Designing an antibody Fv against ribosomal protein bL21

Our target is the bacterial large ribosomal subunit protein bL21: MYAVVETGGAQFTVEEGSLIRIQKIDGASGDKVTLDKVLLISDGDKAEVGRPYIERASVEAELVAQDKADKVMTFRYKRRTKSRRTIGHRQAYTELKITRINAPR

Our starting Fv, with heavy (H:) and light (L:) chains each numbered sequentially, is: VH: QVQLQQSGAELMKPGASVKISCKATGYTYTLILAEWVKQRPGHGLEWIGEILPEFNVKHYNEKFKGKATFTADKSSNTAYMQLSSLTSEDSAVYYCARFPLTPGEYAYYWGQGTSVTVSS VL: DIKMTQSPSSMYASLGERVTITCKASQDISNYLNWFQQKPGKSPKTLIYRATTLKDGVPSRFSGSGSGQDYSLTISSLEYEDMGIYYCLQDYGRPFTFGSGTKLEIK

Co-folded model of the target and the binder:
């Protein structure tokens, strides 16, 4: 069984055990997170597709990391009126492990 | 923005089959549904069914099972509907409408329509 | 099948008049309702999706309202270019079904 979920303006194809990196959200390692914007669920025989979201569908996840693996240090500061950033600067992210896909009842 | 081009008008004999195409361009969506709609004068709009090409998901209106068959070519982003065993009741304008599953706007985009005329 | 009862079937209205078109579903459709406009000889164009959300590029004089089974499309001040046939579509339950249409003409 897999699903397509929307979070942080992006789409992710997931199954139980998937690791995904999403736009940063508040929380600590071990916190439970529910993703309720589910676009598609497939069980191999049949798929359900939302308009855009499937009512009463959700994906449960565990928060496993915040910024830990992809943190990129910037050596430019905002002390000038012309705001400058290093081109290599990465967005902060939250890493989730998908624990369950809940199809509508 | 999404642009849809359907195949041209068809003049068909009873008993024949016709295949209508609907090509979508001008978009970057990963998931896009294709809906098929029939319009006859005095009959309004009827939903025939849909296909999601990426996952080969198809749903047919029961009224059109055995009449309509959906296929798609993902590489060209073209959806197809075949109508079989044509009768005069199949004379209509057939629309494709596309529904992109893209964050931000969840609206149908309509093709220009394909006129099918079945004559004896 | 979810039946969509659209009214009126046709109407005449004056420029600048407020116009309201309604669709009633045979069951709760949870705001899975779309409004389309079809001008003569043209394909439909989406005006409103999810009952109340105006599609980008559609004039702000159009608005959608309603919930549950009862939905409305309102044109706050009718303009000449608004002539045509208006349809609702529910995409809550398959088969998806349209209202019968409302022909809007300018006096």
């Amino acid at each position: 069984m897999y699903a397509v979920v929307e979070t942080g303006g992006a789409q992710f194809t997931v199954e139980e055990g998937s690791l995904i990196r999403i736009q940063k959200i508040d929380g600590a390692s071990g916190d439970k997170v529910t993703l309720d914007k589910v676009l598609l669920i497939s069980d191999g025989d049949k798929a359900e597709v939302g308009r855009p979201y499937i009512e009463r569908a959700s994906v449960e996840a565990e928060l496993v990391a915040q910024d830990k693996a992809d943190k990129v240090m910037t050596f430019r500061y905002k002390r000038r009126t012309k705001s400058r950033r290093t081109i290599g600067h990465r967005q902060a992210y939250t890493e989730l492990k998908i624990t369950r896909i809940n199809a509508p009842r | 923005q999404v642009q849809l081009q359907q195949s041209g008008a068809e003049l068909m004999k009873p008993g024949a089959s016709v295949k209508i195409s609907c090509k979508a361009t001008g978009y970057t969506y990963t998931l896009i549904l294709a809906e098929w709609v029939k319009q006859r004068p005095g009959h309004g709009l009827e939903w025939i069914g849909e296909i999601l090409p990426e996952f080969n998901v198809k749903h047919y209106n029961e009224k059109f099972k055995g009449k309509a068959t959906f296929t798609a070519d993902k590489s060209s982003n073209t959806a197809y509907m075949q109508l079989s065993s044509l009768t005069s009741e199949d004379s209509a304008v057939y629309y494709c409408a596309r529904f992109p599953l893209t964050p931000g706007e969840y609206a149908y985009y309509w093709g220009q329509g394909t006129s099918v005329t079945v004559s004896s | 099948d979810i039946k969509m009862t659209q009214s009126p079937s046709s109407m005449y209205a004056s420029l600048g008049e407020r116009v309201t078109i309604t669709c009633k579903a045979s069951q709760d459709i949870s705001n899975y309702l779309n409004w389309f406009q079809q001008k003569p000889g043209k394909s439909p164009k989406t005006l409103i999706y999810r009952a109340t959300t105006l599609k980008d590029g559609v004039p702000s004089r159009f608005s959608g309202s309603g919930s549950g089974q009862d939905y409305s499309l309102t044109i706050s001040s009718l303009e000449y270019e608004d002539m045509g046939i208006y349809y609702c579509l529910q995409d809550y339950g398959r088969p998806f079904t349209f209202g019968s249409g409302t022909k809007l003409e300018i006096k």

The structures are all computed, so take every effect on binding as a prediction rather than a measurement.

We begin with L:Y32F. L:Tyr32 lies against the target's Arg51 and Glu55 and hydrogen-bonds to Glu55 and the Tyr53 backbone; unprefixed residues always belong to the target. The change seems to do nothing to predicted binding, so the starting design remains our reference, the best so far. Phenylalanine keeps the packing without the hydrogen bonds, suggesting the hydroxyl is dispensable.

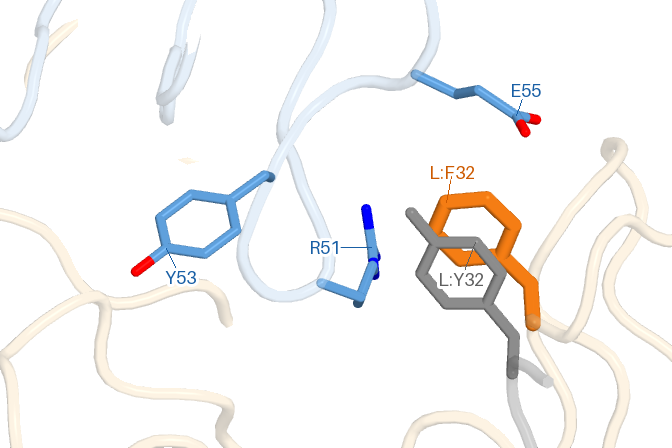
L:Y32F beside Arg51, Tyr53 and Glu55, with the old side chain gray, the new one orange and target residues blue. These views use one predicted model apiece and draw its polar contacts as dashes; the description keeps to bonds found in a majority of the models.

Next comes H:F99L, in CDR-H3, where the phenylalanine rests on Arg51. With leucine in place, the modelled target is engaged about as well as before, and the reference stands. Leucine also packs there, joined by H:Tyr106, so an aromatic ring appears optional.

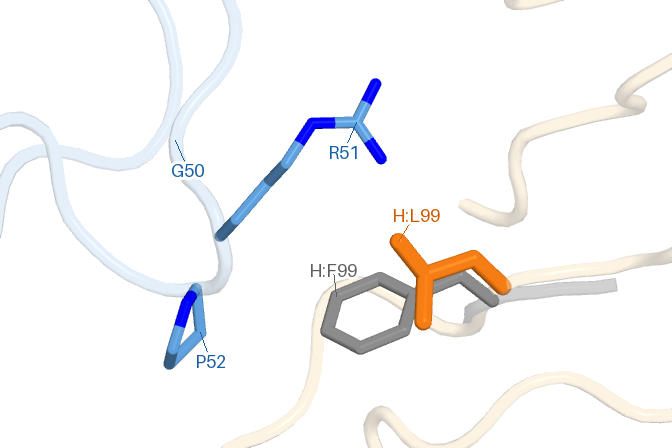
H:F99L with Gly50, Arg51 and Pro52.

H:E50D shortens a CDR-H2 glutamate that forms a salt bridge with Arg51. The predicted effect is about nil, and we keep glutamate. Aspartate makes no steady contact, but H:Glu35 also pairs with Arg51 and may suffice.

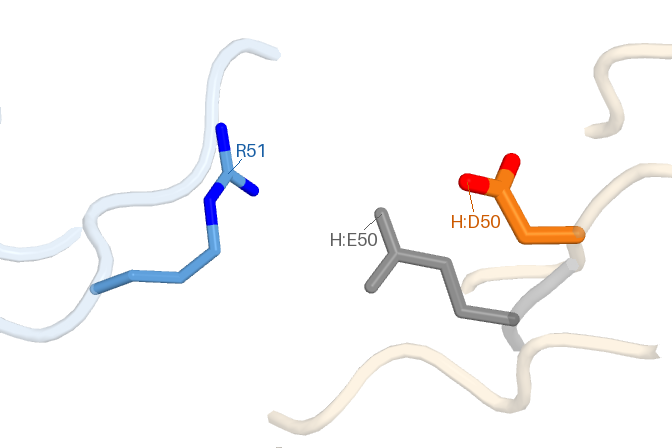
H:E50D with Arg51.

Now take H:Y106F. This tyrosine hydrogen-bonds to Glu6 and Tyr53 and packs against Pro52 and Tyr53. When you put phenylalanine here, predicted affinity holds, and the reference is unchanged. The packing survives, while L:Arg94 gains a salt bridge to Glu48. Either the lost hydrogen bonds contribute little or that bridge compensates.

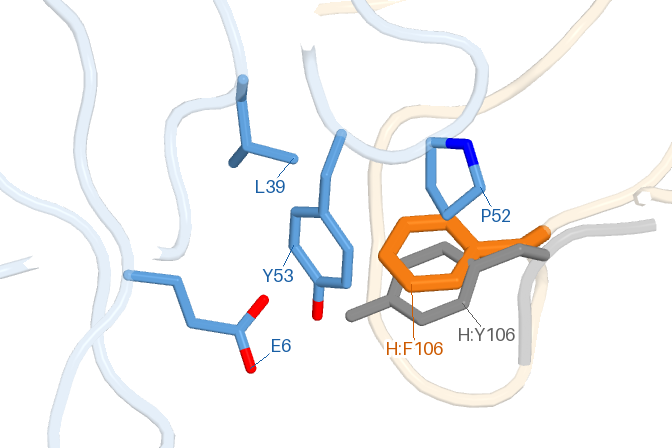
H:Y106F with Glu6, Leu39, Pro52 and Tyr53.

Round five combines H:L33F/H:P103K, replacing a leucine on Val49 and a proline on Glu6. This form is predicted to perform worse than the reference, and we drop it. No reliable pose emerges. Crowding near Val49 is conceivable, but we cannot separate the two substitutions.

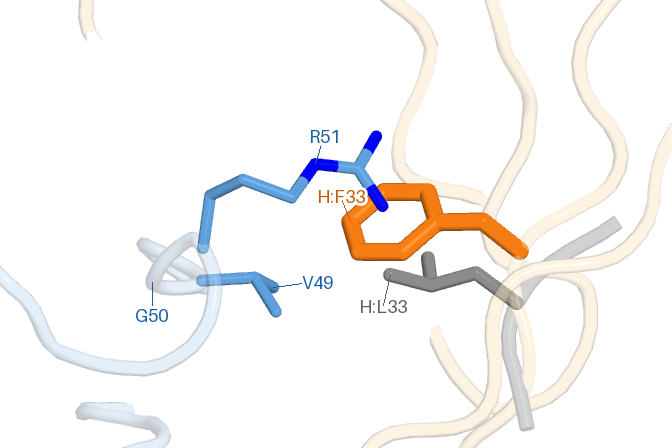
H:L33F with Val49, Gly50 and Arg51.

H:L101G removes a CDR-H3 side chain that sits on Pro52, at a residue whose backbone hydrogen-bonds to Gln11. The computed verdict is much weaker binding, so leucine stays. The model cannot settle on a pose; glycine probably takes away a hydrophobic anchor and loosens the loop.

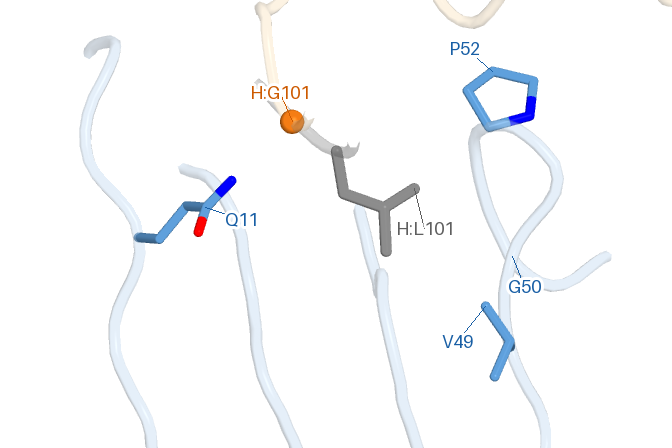
H:L101G with Gln11, Val49, Gly50 and Pro52.

Next door, H:T102G replaces a threonine that only grazes Gln11. The change seems to help predicted binding, and this becomes our reference. Glycine lightly brushes Glu6, Gln11 and Leu39, perhaps because a smaller, more flexible residue lets the loop settle closer.

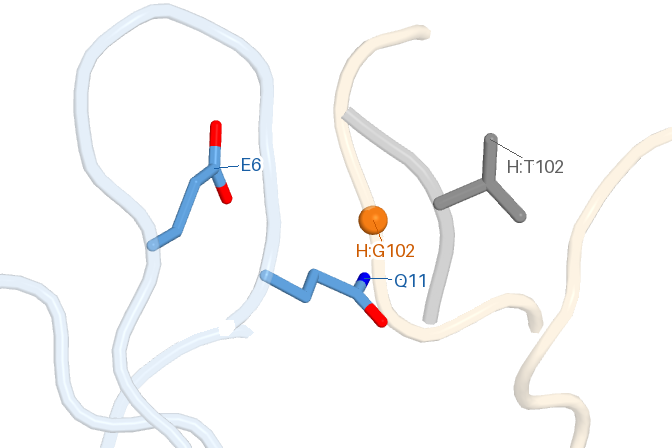
H:T102G with Glu6 and Gln11.

H:E105S alters a glutamate in the same loop with no lasting target contact. With serine in place, the modelled target is engaged better, and we carry it forward. Serine just reaches Pro52, and H:Tyr108 gains a hydrogen bond to Arg51, so the benefit may come indirectly, through the loop's arrangement.

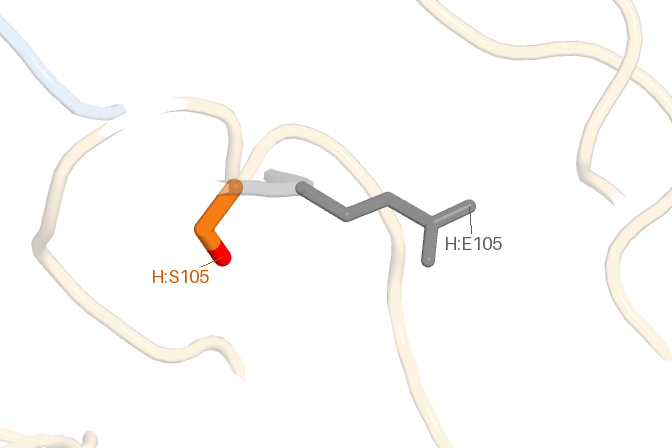
H:E105S, with no target residue near enough to draw.

H:L33Q/H:E35Q changes two CDR-H1 residues, the leucine on Val49 and a glutamate salt-bridged to Arg51. The predicted effect is strongly unfavorable, and we keep neither. There is no dependable pose to inspect. Losing hydrophobic packing, losing the charge, or both could be responsible.

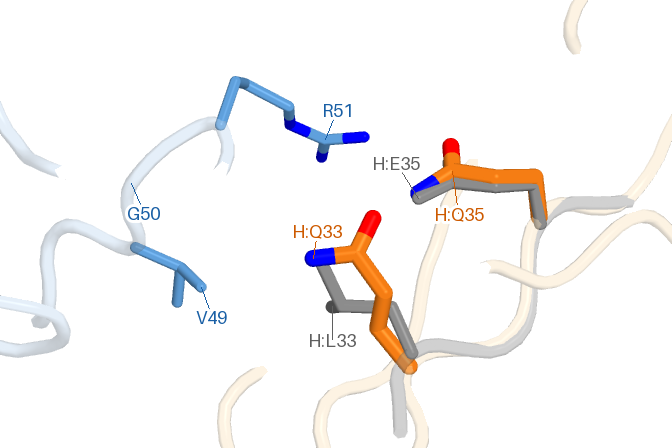
H:L33Q/H:E35Q laid onto the reference pose, with Val49, Gly50 and Arg51.

H:L33I changes that Val49 contact alone. When you put isoleucine in, predicted affinity falls, so we retain leucine. Isoleucine still packs on Val49, and the contacts do not explain the loss. Its branching nearer the backbone may simply fit less well.

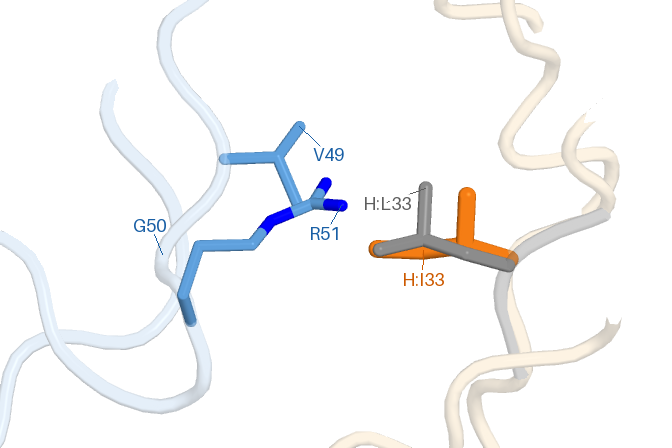
H:L33I with Val49, Gly50 and Arg51.

With H:G102L we revisit the glycine, which now skims Glu6, Gln11, Pro52 and Tyr53. This form is predicted to perform far worse than the reference and is discarded. Leucine only brushes Gln11, and H:Thr30 loses a hydrogen bond to that residue, although L:Tyr32 regains one to the Tyr53 backbone. Since glycine beats both threonine and leucine, I infer that this spot has little room.

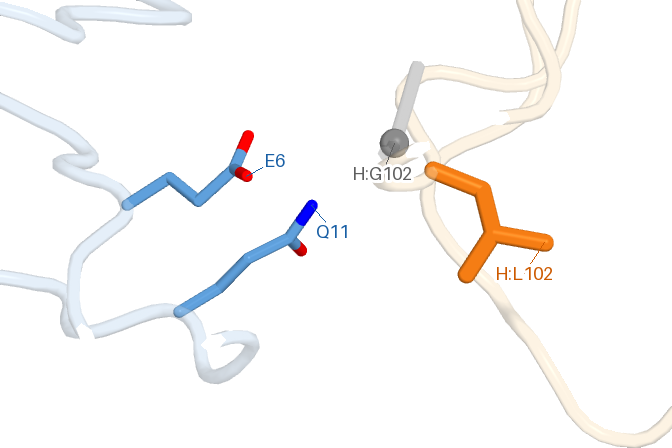
H:G102L with Glu6 and Gln11.

H:F55N replaces a CDR-H2 ring covering Tyr2, Val4 and Leu40 on the target's strands. The computed call is greatly weakened binding, so phenylalanine stays. Asparagine hydrogen-bonds to Tyr2 and H:Leu31 packs on Val4, but H:His59 loses its hydrogen bond to the Ala47 backbone. A small polar group apparently cannot replace broad hydrophobic cover.

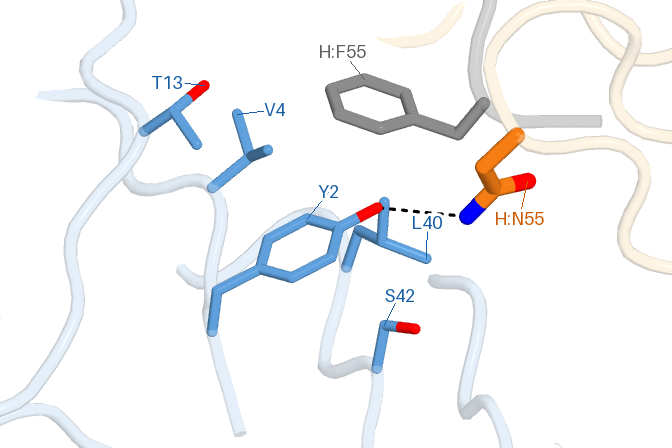
H:F55N with Tyr2, Val4, Thr13, Leu40 and Ser42.

H:E50R reverses the charge of a salt-bridge partner of Arg51. The change seems to hurt predicted binding badly, and we reject it. No convincing pose is found. Because aspartate is tolerated without the bridge, the likely trouble is a bulky positive group facing Arg51.

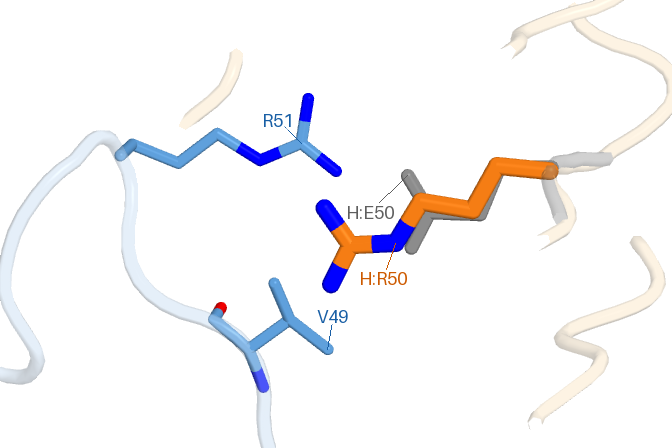
H:E50R laid onto the reference pose, with Val49 and Arg51.

H:P103E/L:Y92N replaces the proline on Glu6 and a CDR-L3 tyrosine with no steady target contact. With both in place, the modelled target is engaged better, giving us a new reference. L:Asn92 makes no steady contact either. H:Glu103 hydrogen-bonds to Glu6 through its backbone, which has the amide hydrogen proline lacks. That bond may outweigh having two negative charges close together, but neither substitution is tested alone.

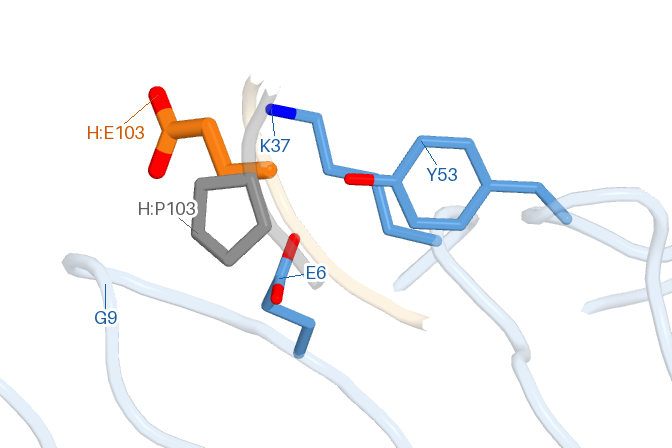
H:P103E with Glu6, Gly9, Lys37 and Tyr53.

H:E35D/H:F99K changes a glutamate paired with Arg51 and the phenylalanine now lying on Arg51 and Pro52. The predicted effect is heavily unfavorable, and the reference stands. Aspartate keeps the salt bridge and lysine packs on Arg51, but the Pro52 contact goes, and H:Leu101 loses its packing on Val49. Repulsion between lysine and Arg51 is plausible, though the shorter acid could share the blame.

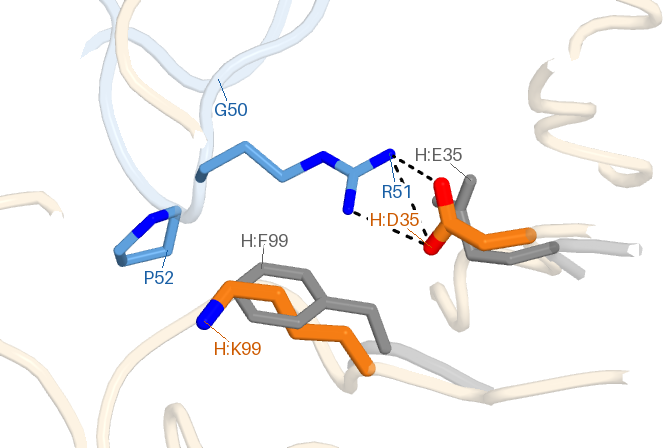
H:E35D/H:F99K with Gly50, Arg51 and Pro52.

L:D91S replaces a CDR-L3 aspartate nestled against Arg51. When you put serine there, predicted affinity falls, so aspartate stays. Serine hardly reaches the arginine, suggesting that lost contact or lost negative charge matters, even though no salt bridge is modelled here.

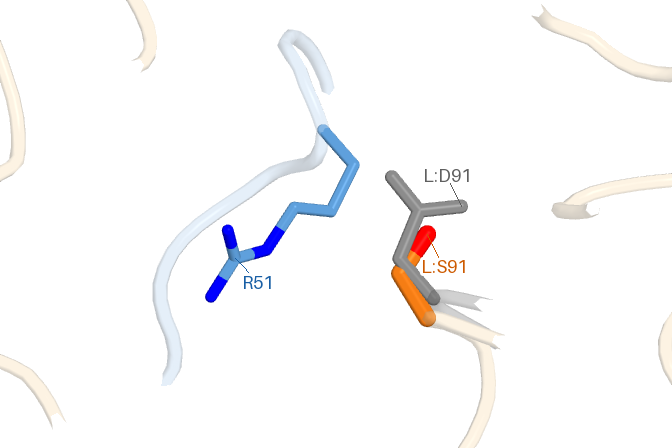
L:D91S with Arg51.

L:D91H puts a larger residue in place of that same aspartate against Arg51. This form is predicted to perform worse than the reference, and we leave it behind. Histidine does pack on Arg51, but H:Tyr108 loses its hydrogen bond there. Taken with serine, this suggests that contact alone is insufficient and the acid matters.

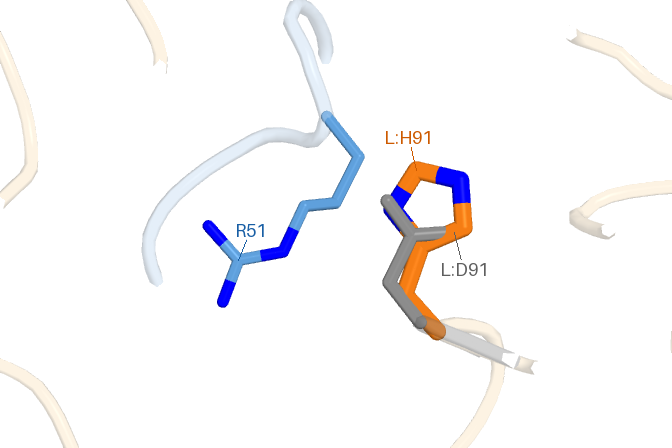
L:D91H with Arg51.

The best design overall carries H:T102G/H:P103E/H:E105S/L:Y92N. It has a confidently modelled interface and is predicted to bind far better than the start.

Here is its sequence: VH: QVQLQQSGAELMKPGASVKISCKATGYTYTLILAEWVKQRPGHGLEWIGEILPEFNVKHYNEKFKGKATFTADKSSNTAYMQLSSLTSEDSAVYYCARFPLGEGSYAYYWGQGTSVTVSS VL: DIKMTQSPSSMYASLGERVTITCKASQDISNYLNWFQQKPGKSPKTLIYRATTLKDGVPSRFSGSGSGQDYSLTISSLEYEDMGIYYCLQDNGRPFTFGSGTKLEIK

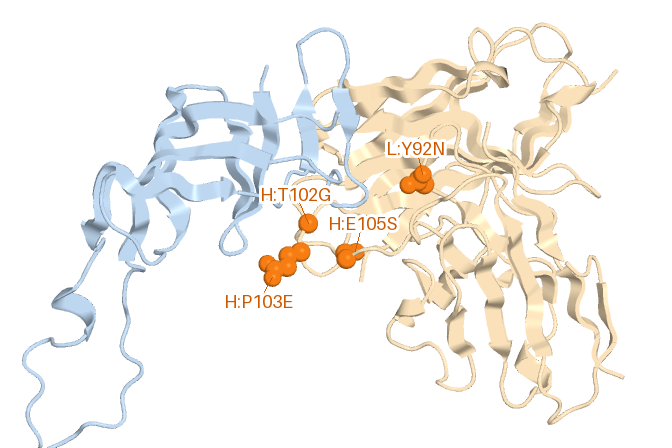
The whole final complex, with the target pale blue, the binder pale orange and side chains differing from the start as orange spheres.

So what does this target want? The predictions favor an acidic, well-packed pocket around Arg51: salt bridges from H:Glu35 and H:Glu50, a hydrogen bond from H:Tyr108, and packing from L:Asp91, L:Tyr32, L:Phe96 and H:Phe99, where leucine also serves. They favor hydrophobic cover nearby, with H:Phe55 over Tyr2, Val4 and Leu40, H:Leu33 on Val49, and H:Leu101 on Val49 and Pro52. In CDR-H3 they prefer glycine at H:102, serine at H:105 and, less certainly, a residue at H:103 whose backbone can bond to Glu6. The hydroxyls at L:32 and H:106 each look optional.

The predictions argue against adding positive charge beside Arg51, giving up the acid at L:91, putting bulk at H:102, and shrinking or reshaping the hydrophobic anchors at H:33, H:55 and H:101.